The binder covers a surface of the signal recognition particle 19 kDa protein from Candidatus Bathyarchaeota archaeon where a strand, a helix and nearby loops mix hydrophobic side chains with charged ones. It is a nanobody of 125 residues and initially meets this surface through CDR2 and CDR3. All structures and binding effects described here are computed, and none is measured.

Target sequence: MLRVISLRGRGKIRIWPAYFNIQYSREEGRRVPRSIAVRDPKIDELEKAALELGLKPILKPGAAYSKHPWKKTGVLLVDKKGSKKETIKMIAEELK

Starting binder: DVQLVESGGGLVQPGGSLRLSCAASGFTFSSYSMGWFRQAPGKEREFIGAITGSGRDTYYAISERGRFTISRDNSKNTLYLQMNSLRPEDTAVYYCAAVNSGDEIIFFPETYDYWGQGTLVTVSS

Folding the sequences together gives this model.
Amino acid sequence: MLRVISLRGRGKIRIWPAYFNIQYSREEGRRVPRSIAVRDPKIDELEKAALELGLKPILKPGAAYSKHPWKKTGVLLVDKKGSKKETIKMIAEELK
Amino acid sequence: DVQLVESGGGLVQPGGSLRLSCAASGFTFSSYSMGWFRQAPGKEREFIGAITGSGRDTYYAISERGRFTISRDNSKNTLYLQMNSLRPEDTAVYYCAAVNSGDEIIFFPETYDYWGQGTLVTVSS
């Protein structure tokens, strides 16, 4: 039986709090330079930033990043503006 | 046939409290995330907060943090909004809404699948 595919998340990218966390190495999941990273960002701070940027976020609050399966930080599904890398940088700058 | 029915609205003095209920039927309640919205005269429908299908996770608009509490009782197919420290600017029609995704929090009204008819809350001295 084919599931009905939801269009709500189509074309969106996953944005994890770990991407922005100054306390993580890149191997641990940080995806921005320390100069634009922040200490222990929370999912609601990411959601606020994504809303301000017009990225139309959807929140999955019970999700855990694969590198930290014990920590249910949640994940945002956001529209891209440019590449995924560019979108991540925009969010990092809005968090600061 | 899906139905959401809000109740509990009315006239309350500033500083007072109200608890709104939203009775659901026609769908598997626990499989749906639920949201509360309000619409004041002349304004767009405003997101208040939402709760996942299991009830484990809640999310609130920044302006409402600390005053409002969303809960659900999946055994009674009922969603609740407890509103404390009410102000005249809280005067609005309050709506519950359901989206067929129990693990997502949805902020935009156009994404919700089902809506109640609303219940009026008036905060006035």
């Amino acid at each position: 039986m084919l599931r009905v595919i939801s269009l709500r998340g189509r074309g969106k990218i996953r944005i994890w709090p770990a991407y922005f966390n100054i306390q993580y190495s890149r191997e641990e999941g940080r995806r921005v330079p320390r100069s634009i990273a922040v200490r222990d960002p929370k999912i609601d701070e990411l959601e606020k930033a994504a809303l301000e940027l017009g990225l139309k976020p959807i929140l999955k609050p019970g999700a855990a990043y694969s590198k930290h399966p014990w920590k249910k930080t949640g994940v945002l599904l956001v529209d891209k503006k440019g590449s995924k890398k560019e979108t991540i940088k925009m969010i990092a700058e809005e968090l600061k | 046939d899906v139905q959401l029915v809000e109740s509990g609205g009315g006239l309350v003095q500033p500083g007072g409290s109200l608890r709104l209920s939203c009775a659901a039927s026609g769908f598997t309640f626990s499989s749906y995330s639920m949201g509360w919205f309000r619409q004041a005269p002349g304004k767009e429908r405003e997101f208040i907060g939402a709760i996942t299908g299991s009830g484990r996770d809640t999310y609130y608009a920044i302006s409402e943090r600390g005053r409002f509490t969303i809960s659900r009782d999946n055994s009674k197919n009922t969603l609740y909004l407890q509103m404390n420290s009410l102000r005249p600017e809280d005067t609005a029609v309050y709506y519950c809404a359901a989206v067929n995704s129990g693990d997502e929090i949805i902020f935009f009204p156009e994404t919700y699948d089902y809506w109640g008819q609303g219940t009026l809350v008036t905060v006035s001295s």

Substitutions are always in the binder, and each set is made in the best design so far and compared with it.

## Design 1

In N100→W/D103→Q/T111→I, the original N100 makes a backbone hydrogen bond to target R8, T111 rests against the same arginine, and D103 grazes target L59, K60 and P61. Computationally, the variant binds far less favorably than the starting design. No reliable binding mode emerges, so the contacts cannot explain the loss.

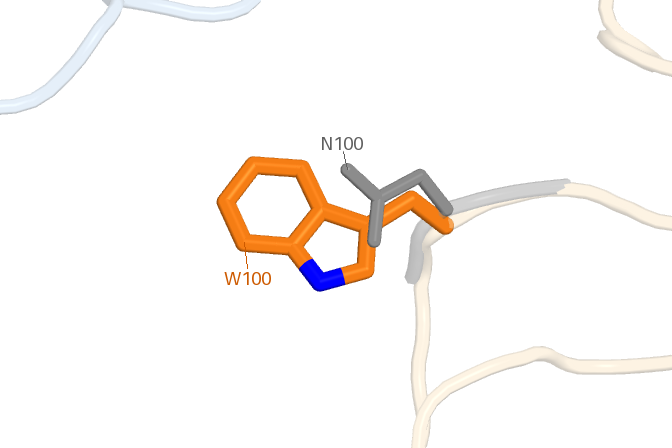
N100→W is overlaid on the earlier pose, with the old side chain gray and the new orange; target residues, blue in other close-ups, are too distant to appear. Here and below, any dashes link polar atoms that lie close in one sampled model; only those that persist from model to model count as bonds in the text.

## Design 2

F108→P/T111→S replaces a phenylalanine lying against target L51 and K56, and the threonine beside target R8. When these substitutions are introduced, predicted binding is greatly weakened. The binder's placement is uncertain, but proline may restrict the CDR3 backbone unfavorably.

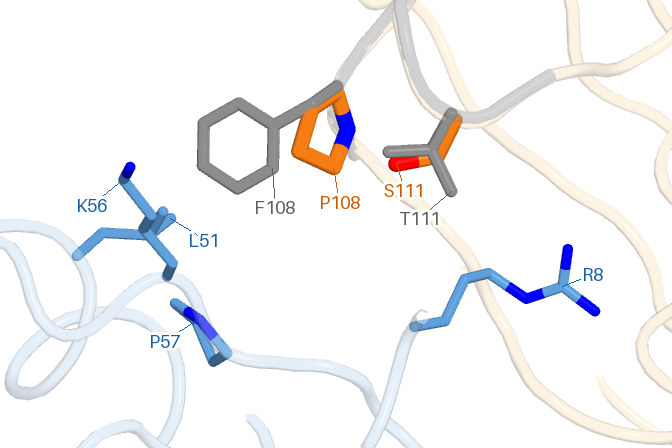
F108→P/T111→S is overlaid on the earlier pose beside target R8, L51, K56 and P57.

## Design 3

D57→N/F107→Y/F108→Q alters D57, which touches target P61, and two phenylalanines that together cover target E47, L51, K56, P57 and L59. After the change, the binder is expected to hold on more loosely than the starting design. Its new contacts cannot be assigned with confidence, leaving the cause open.

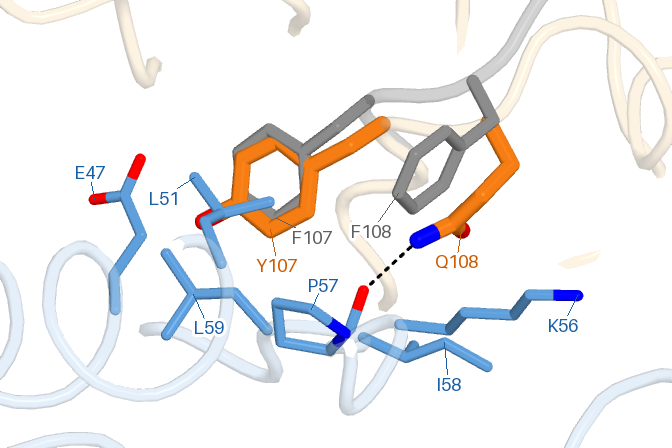
F107→Y/F108→Q is shown with target E47, L51, K56, P57 and L59.

## Design 4

E104→Y/F107→V/F108→Q replaces the same phenylalanines and E104, which forms a salt bridge with target R8 and touches I58 and K60. With these substitutions, the complex is predicted to be more stable, making this the best design so far.

Y104 lies across target I58, K60 and L77, V107 touches target E47, and Q108 meets target L51 while hydrogen-bonding to the P57 backbone. The tyrosine ring may cover enough nonpolar surface to outweigh the lost salt bridge, although its contribution is not isolated here.

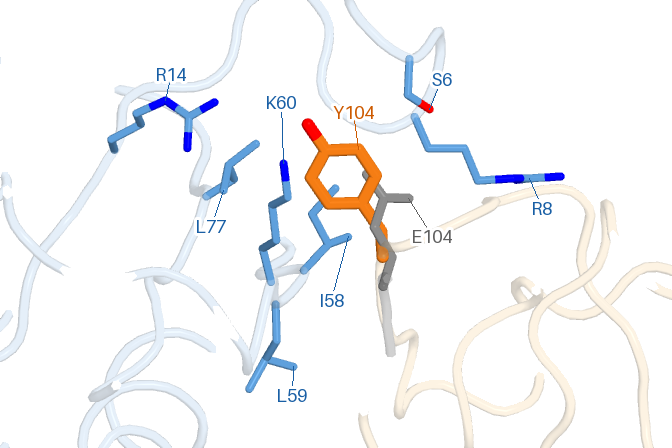
E104→Y is shown with target R8, I58, K60 and L77.

## Design 5

V107→F/Q108→P exchanges the valine on target E47 and the glutamine bonded to the backbone of target P57. In the computation, this binder compares unfavorably with design 4. F107 reaches target E47 and L51, and P108 touches target K56 and P57. Proline cannot donate the hydrogen bond and may also constrain the loop.

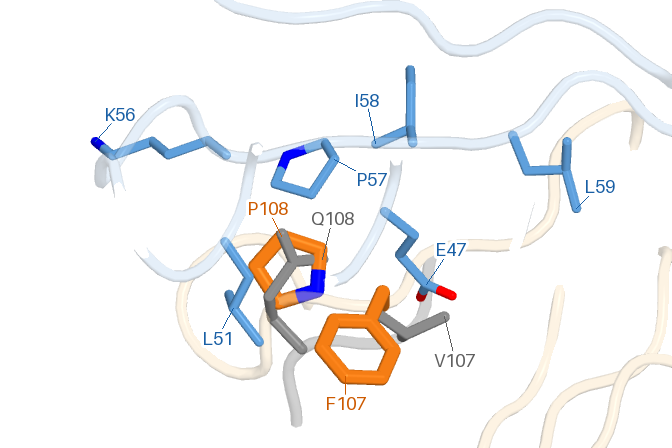
V107→F/Q108→P is shown with target E47, L51, K56 and P57.

## Design 6

Y104→E/V107→F/Q108→P repeats that pair and also removes the ring covering target I58, K60 and L77. Introduced into design 4, the set sharply weakens predicted binding and leaves no dependable pose. Only Y104→E separates it from design 5, so the larger loss suggests that tyrosine suits this patch better than glutamate.

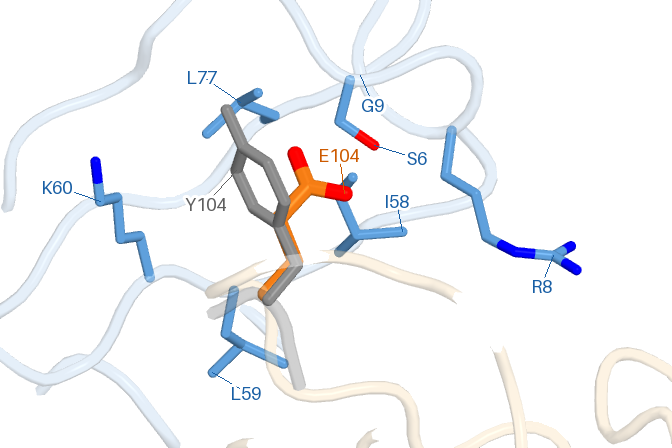
Y104→E is overlaid on the earlier pose near target R8, I58, K60 and L77.

## Design 7

D57→F/D103→E replaces one aspartate against target P61 and another in a salt bridge with target K60. Afterward, the modelled binder holds on more tightly than design 4, and both substitutions are carried forward. F57 covers target P61 and G62, while E103 only brushes the surface. Aromatic packing against proline is a plausible source of the gain, though neither change is tested alone.

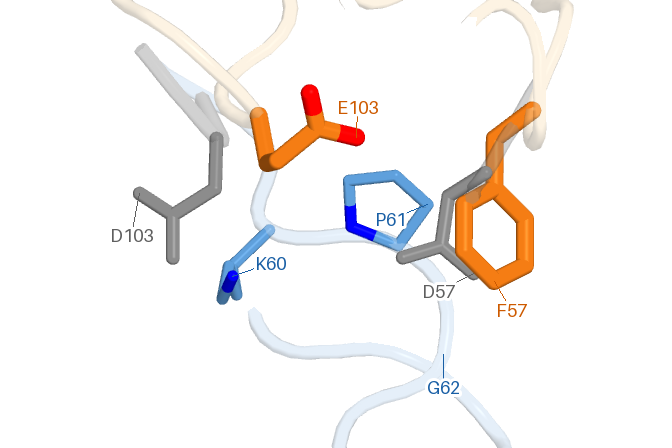
D57→F/D103→E is shown with target K60, P61 and G62.

## Design 8

V107→F/T111→Y enlarges the valine on target E47 and a threonine that now skims target R3. Once the binder acquires both rings, the complex is expected to be more stable, and this becomes the best design so far.

F107 spans target E47, P57, I58 and L59, while Y111 touches target L7 and I58 and hydrogen-bonds to K12. The rings probably bury more of the strand. F107 also appears in designs 5 and 6, so any benefit seems to depend on accompanying residues.

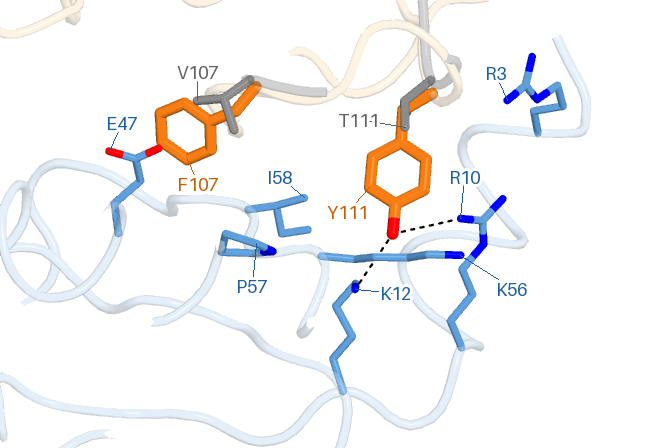
V107→F/T111→Y is shown with target R3, K12, E47, P57 and I58.

## Design 9

E103→D/F107→Y/Q108→Y changes the lightly engaged E103, the phenylalanine spanning target E47 and the strand, and the glutamine bonded to target P57. Computed binding is far less favorable than for design 8. D103 touches target K60, Y107 loses target I58 and L59, and Y108 lacks the backbone hydrogen bond. Two adjacent tyrosines may fit poorly between helix and strand.

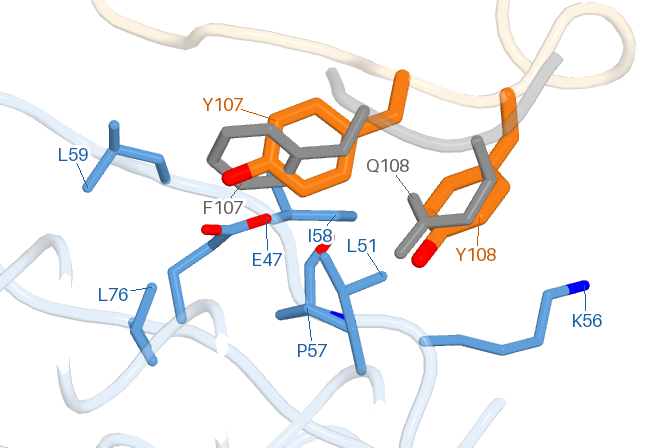
F107→Y/Q108→Y is shown with target E47, K56, P57, I58 and L59.

## Design 10

T52→S/E103→T shrinks two residues that lightly touch target P61, with E103 also near target L59 and K60. When the pair enters design 8, predicted binding is weakened. S52 makes no lasting contact, and T103 only grazes target P61. Losing a negative charge near target K60 may matter, but such faint contacts explain little.

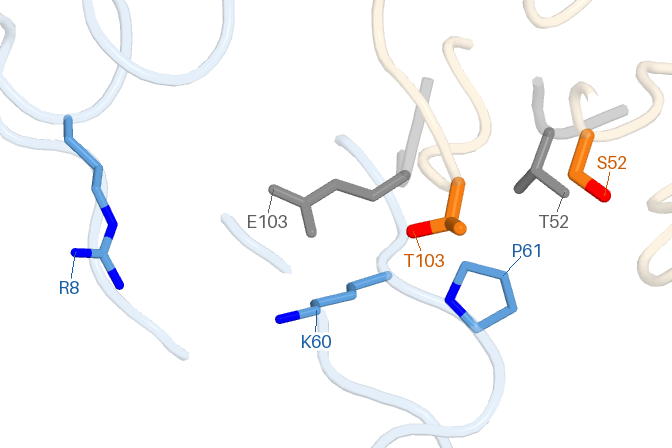
T52→S/E103→T is shown with target R8, K60 and P61.

## Design 11

Y32→L/Y59→R replaces a CDR1 tyrosine with no persistent contact and a CDR2 tyrosine that touches target D44 and L59 and hydrogen-bonds to E47. After these substitutions, the binder is predicted to grip more tightly than design 8, and both are kept.

R59 forms a salt bridge with target E47 and still lies against L59, while L32 remains unengaged. Pairing with the acidic helix is a likely benefit. However, the pose also shifts, bringing binder I62 onto target K48 and binder F107 onto target L51, and an indirect effect of L32 remains possible.

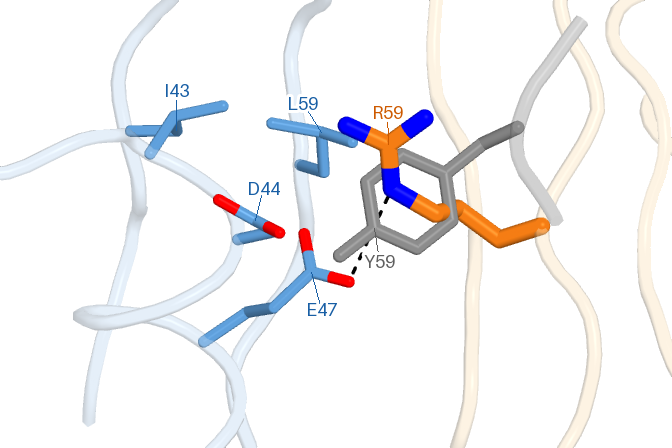
Y59→R is shown with target I43, D44, E47 and L59.

## Design 12

R59→I/E103→I/Y112→V replaces the arginine paired with target E47, the glutamate now paired with target K60, and a tyrosine without stable contacts. With these changes, the modelled complex is much less stable than that of design 11. No clear pose is found, but removing both salt bridges is a reasonable explanation.

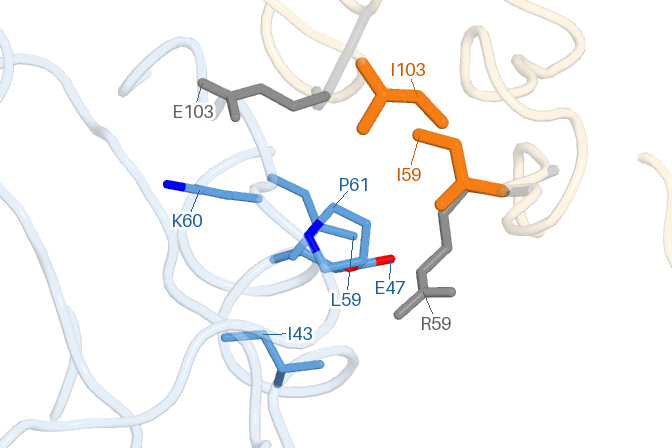
R59→I/E103→I is overlaid on the earlier pose near target E47, L59, K60 and P61.

## Design 13

In I105→W/Q108→I/Y111→E, the outgoing I105 shares a backbone hydrogen bond with target L59, Q108 touches target K56, and Y111 engages target K12 and I58. Computationally, the variant compares very unfavorably with design 11.

W105 keeps the backbone bond, I108 touches target L51 and K56, and E111 pairs with target R10 and K12 but approaches the like-charged D79. The pose shifts, and binder R59 loses its packing on target E47 and L59, perhaps because the bulky tryptophan displaces its neighbors.

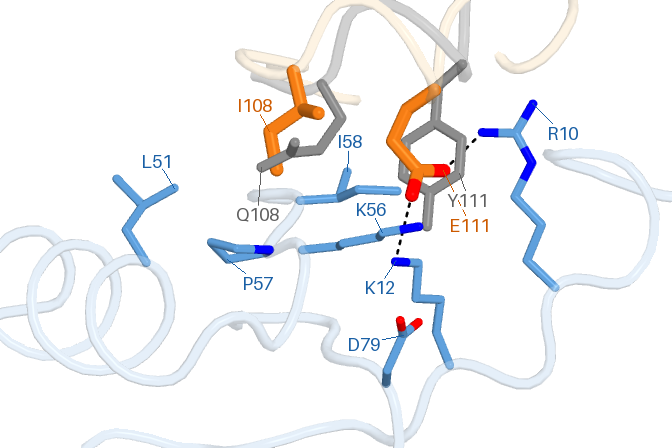
Q108→I/Y111→E is shown with target R10, K12, L51, K56 and D79.

## Design 14

Q108→N/Y111→E again changes the residues facing target K56, K12 and I58. Introducing it leaves predicted binding essentially unchanged, and design 11 is retained. N108 stays on target K56, while E111 touches target I58 and forms salt bridges with R10 and K12, possibly offset by repulsion from target D79. The loss in design 13 therefore more likely involves W105 or I108.

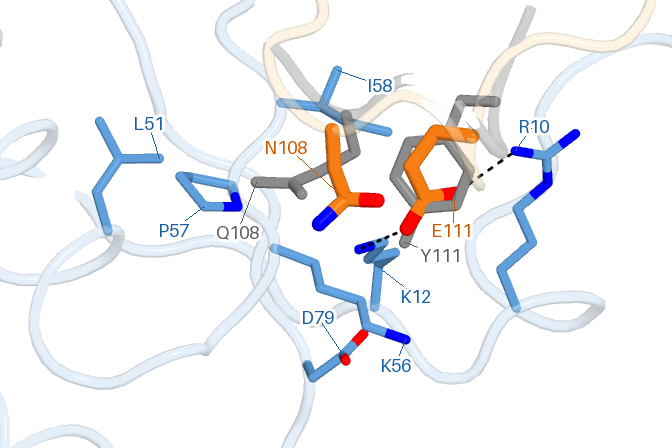
Q108→N/Y111→E is shown with target R10, K12, K56, I58 and D79.

## Design 15

F57→W/I105→V varies two residues resting on target P61, the second also bonded to target L59. The resulting binder is expected to hold on about as tightly as design 11, which remains the best design so far. Both new residues touch target P61 and the backbone bond persists, suggesting that these conservative replacements fill the same roles.

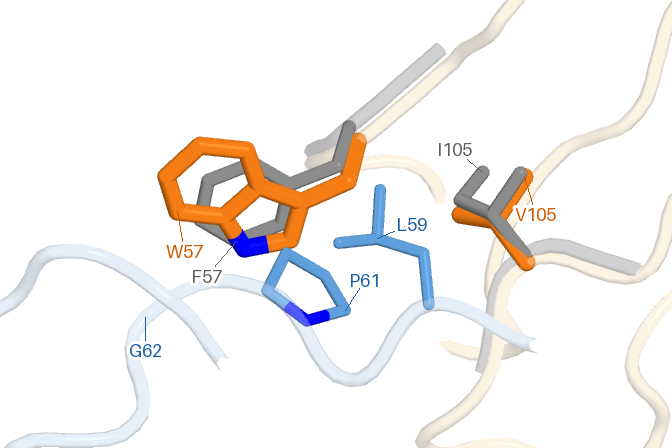
F57→W/I105→V is shown with target L59, P61 and G62.

## Design 16

F57→D/R59→Y/Y111→T restores the starting residues at positions contacting target P61, E47, L59, K12 and I58. Assuming these reversions, the predicted complex is far less stable. Its geometry is unresolved, but the loss is consistent with F57, R59 and Y111 collectively supporting the interface.

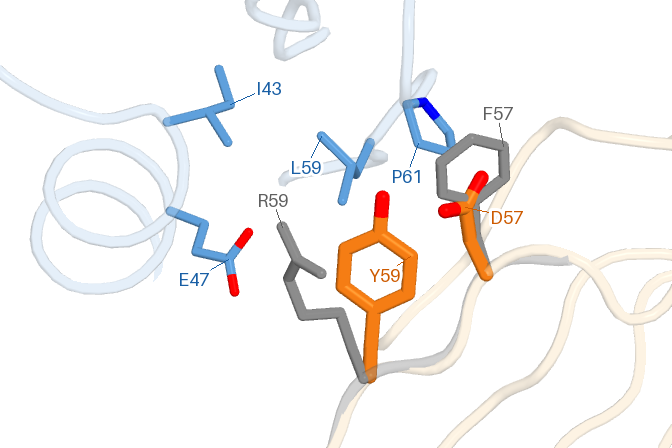
F57→D/R59→Y is overlaid on the earlier pose beside target I43, E47, L59 and P61.

## Design 17

S101→Y/Y104→G/Q108→R replaces a serine on target V4, the ring over target V4, I58, K60 and L77, and the glutamine on target K56. Computed binding is less favorable than for design 11. In a shifted pose, G104 scarcely reaches the target and R108 puts positive charge beside target K56. Salt bridges to target K56 and K60 disappear, and new contacts from Y101 to target L7 and I58 apparently do not compensate.

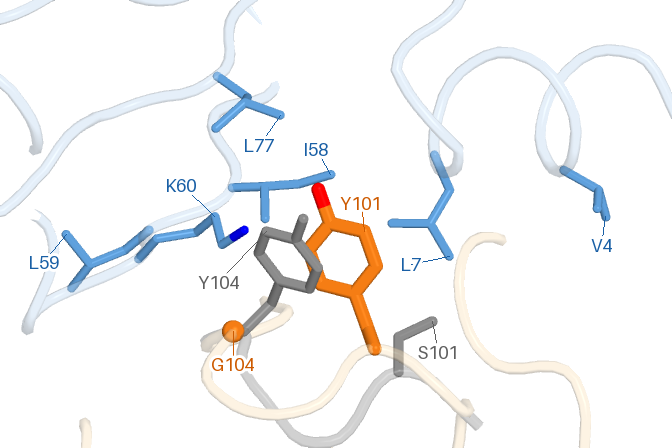
S101→Y/Y104→G is shown with target V4, L7, I58, K60 and L77.

## Design 18

Y104→W/F107→K changes the same tyrosine and the phenylalanine now against target L51 and P57. When both enter design 11, predicted binding is severely weakened. W104 covers target I58, L59, K60, V75 and L77. K107 pairs with target E47, while binder R59 switches from that residue to target D44. Lost packing at position 107 and competition for the glutamate may be responsible, although the tryptophan could also contribute.

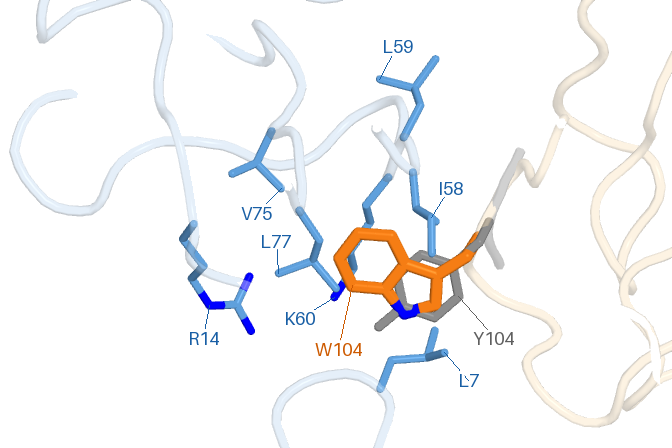
Y104→W is shown with target I58, L59, K60, V75 and L77.

## What the predictions favor

Design 11 is the best overall and is predicted to bind far better than the starting nanobody. It carries Y32→L/D57→F/Y59→R/D103→E/E104→Y/F108→Q/T111→Y.

Final binder: DVQLVESGGGLVQPGGSLRLSCAASGFTFSSLSMGWFRQAPGKEREFIGAITGSGRFTRYAISERGRFTISRDNSKNTLYLQMNSLRPEDTAVYYCAAVNSGEYIIFQPEYYDYWGQGTLVTVSS

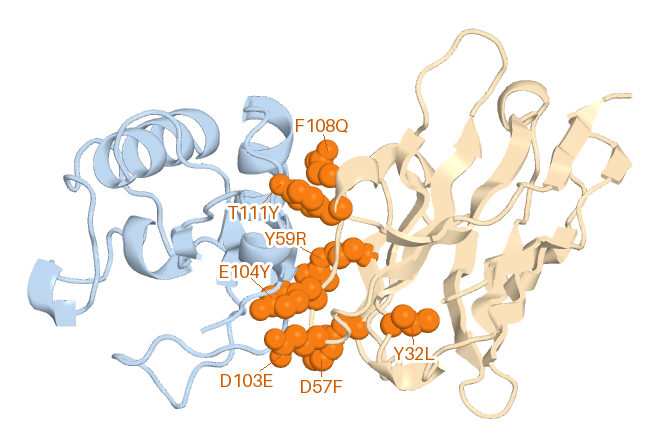
The final complex has the target in pale blue and the binder in pale orange, with side chains that differ from the start as orange spheres.

The predictions favor a binder that joins the backbone of target L59 through a modest aliphatic residue at position 105, isoleucine or valine, and surrounds that link with rings. These are phenylalanine or tryptophan at 57 against target P61, tyrosine at 104 over target I58, K60 and L77, and phenylalanine at 107 near target L51 and P57. Position 104 has the most direct support, since the other preferences rest on combined substitutions.

Around this core, the favored side chains complement the target's charges, with arginine at 59 for target E47 and glutamate at 103 for target K60. Tyrosine at 111 engages target K12 and glutamine at 108 lies beside target K56, although glutamate at 111 with asparagine at 108 does comparably well.

The predictions argue against removing the ring at 104 or stripping the charges from 59 and 103. Proline, tyrosine, isoleucine or arginine at 108, tyrosine or lysine at 107, and tryptophan at 105 occur only in designs with weaker computed binding. A new salt bridge appears to be a poor trade when it costs hydrophobic packing and displaces an existing charge pair.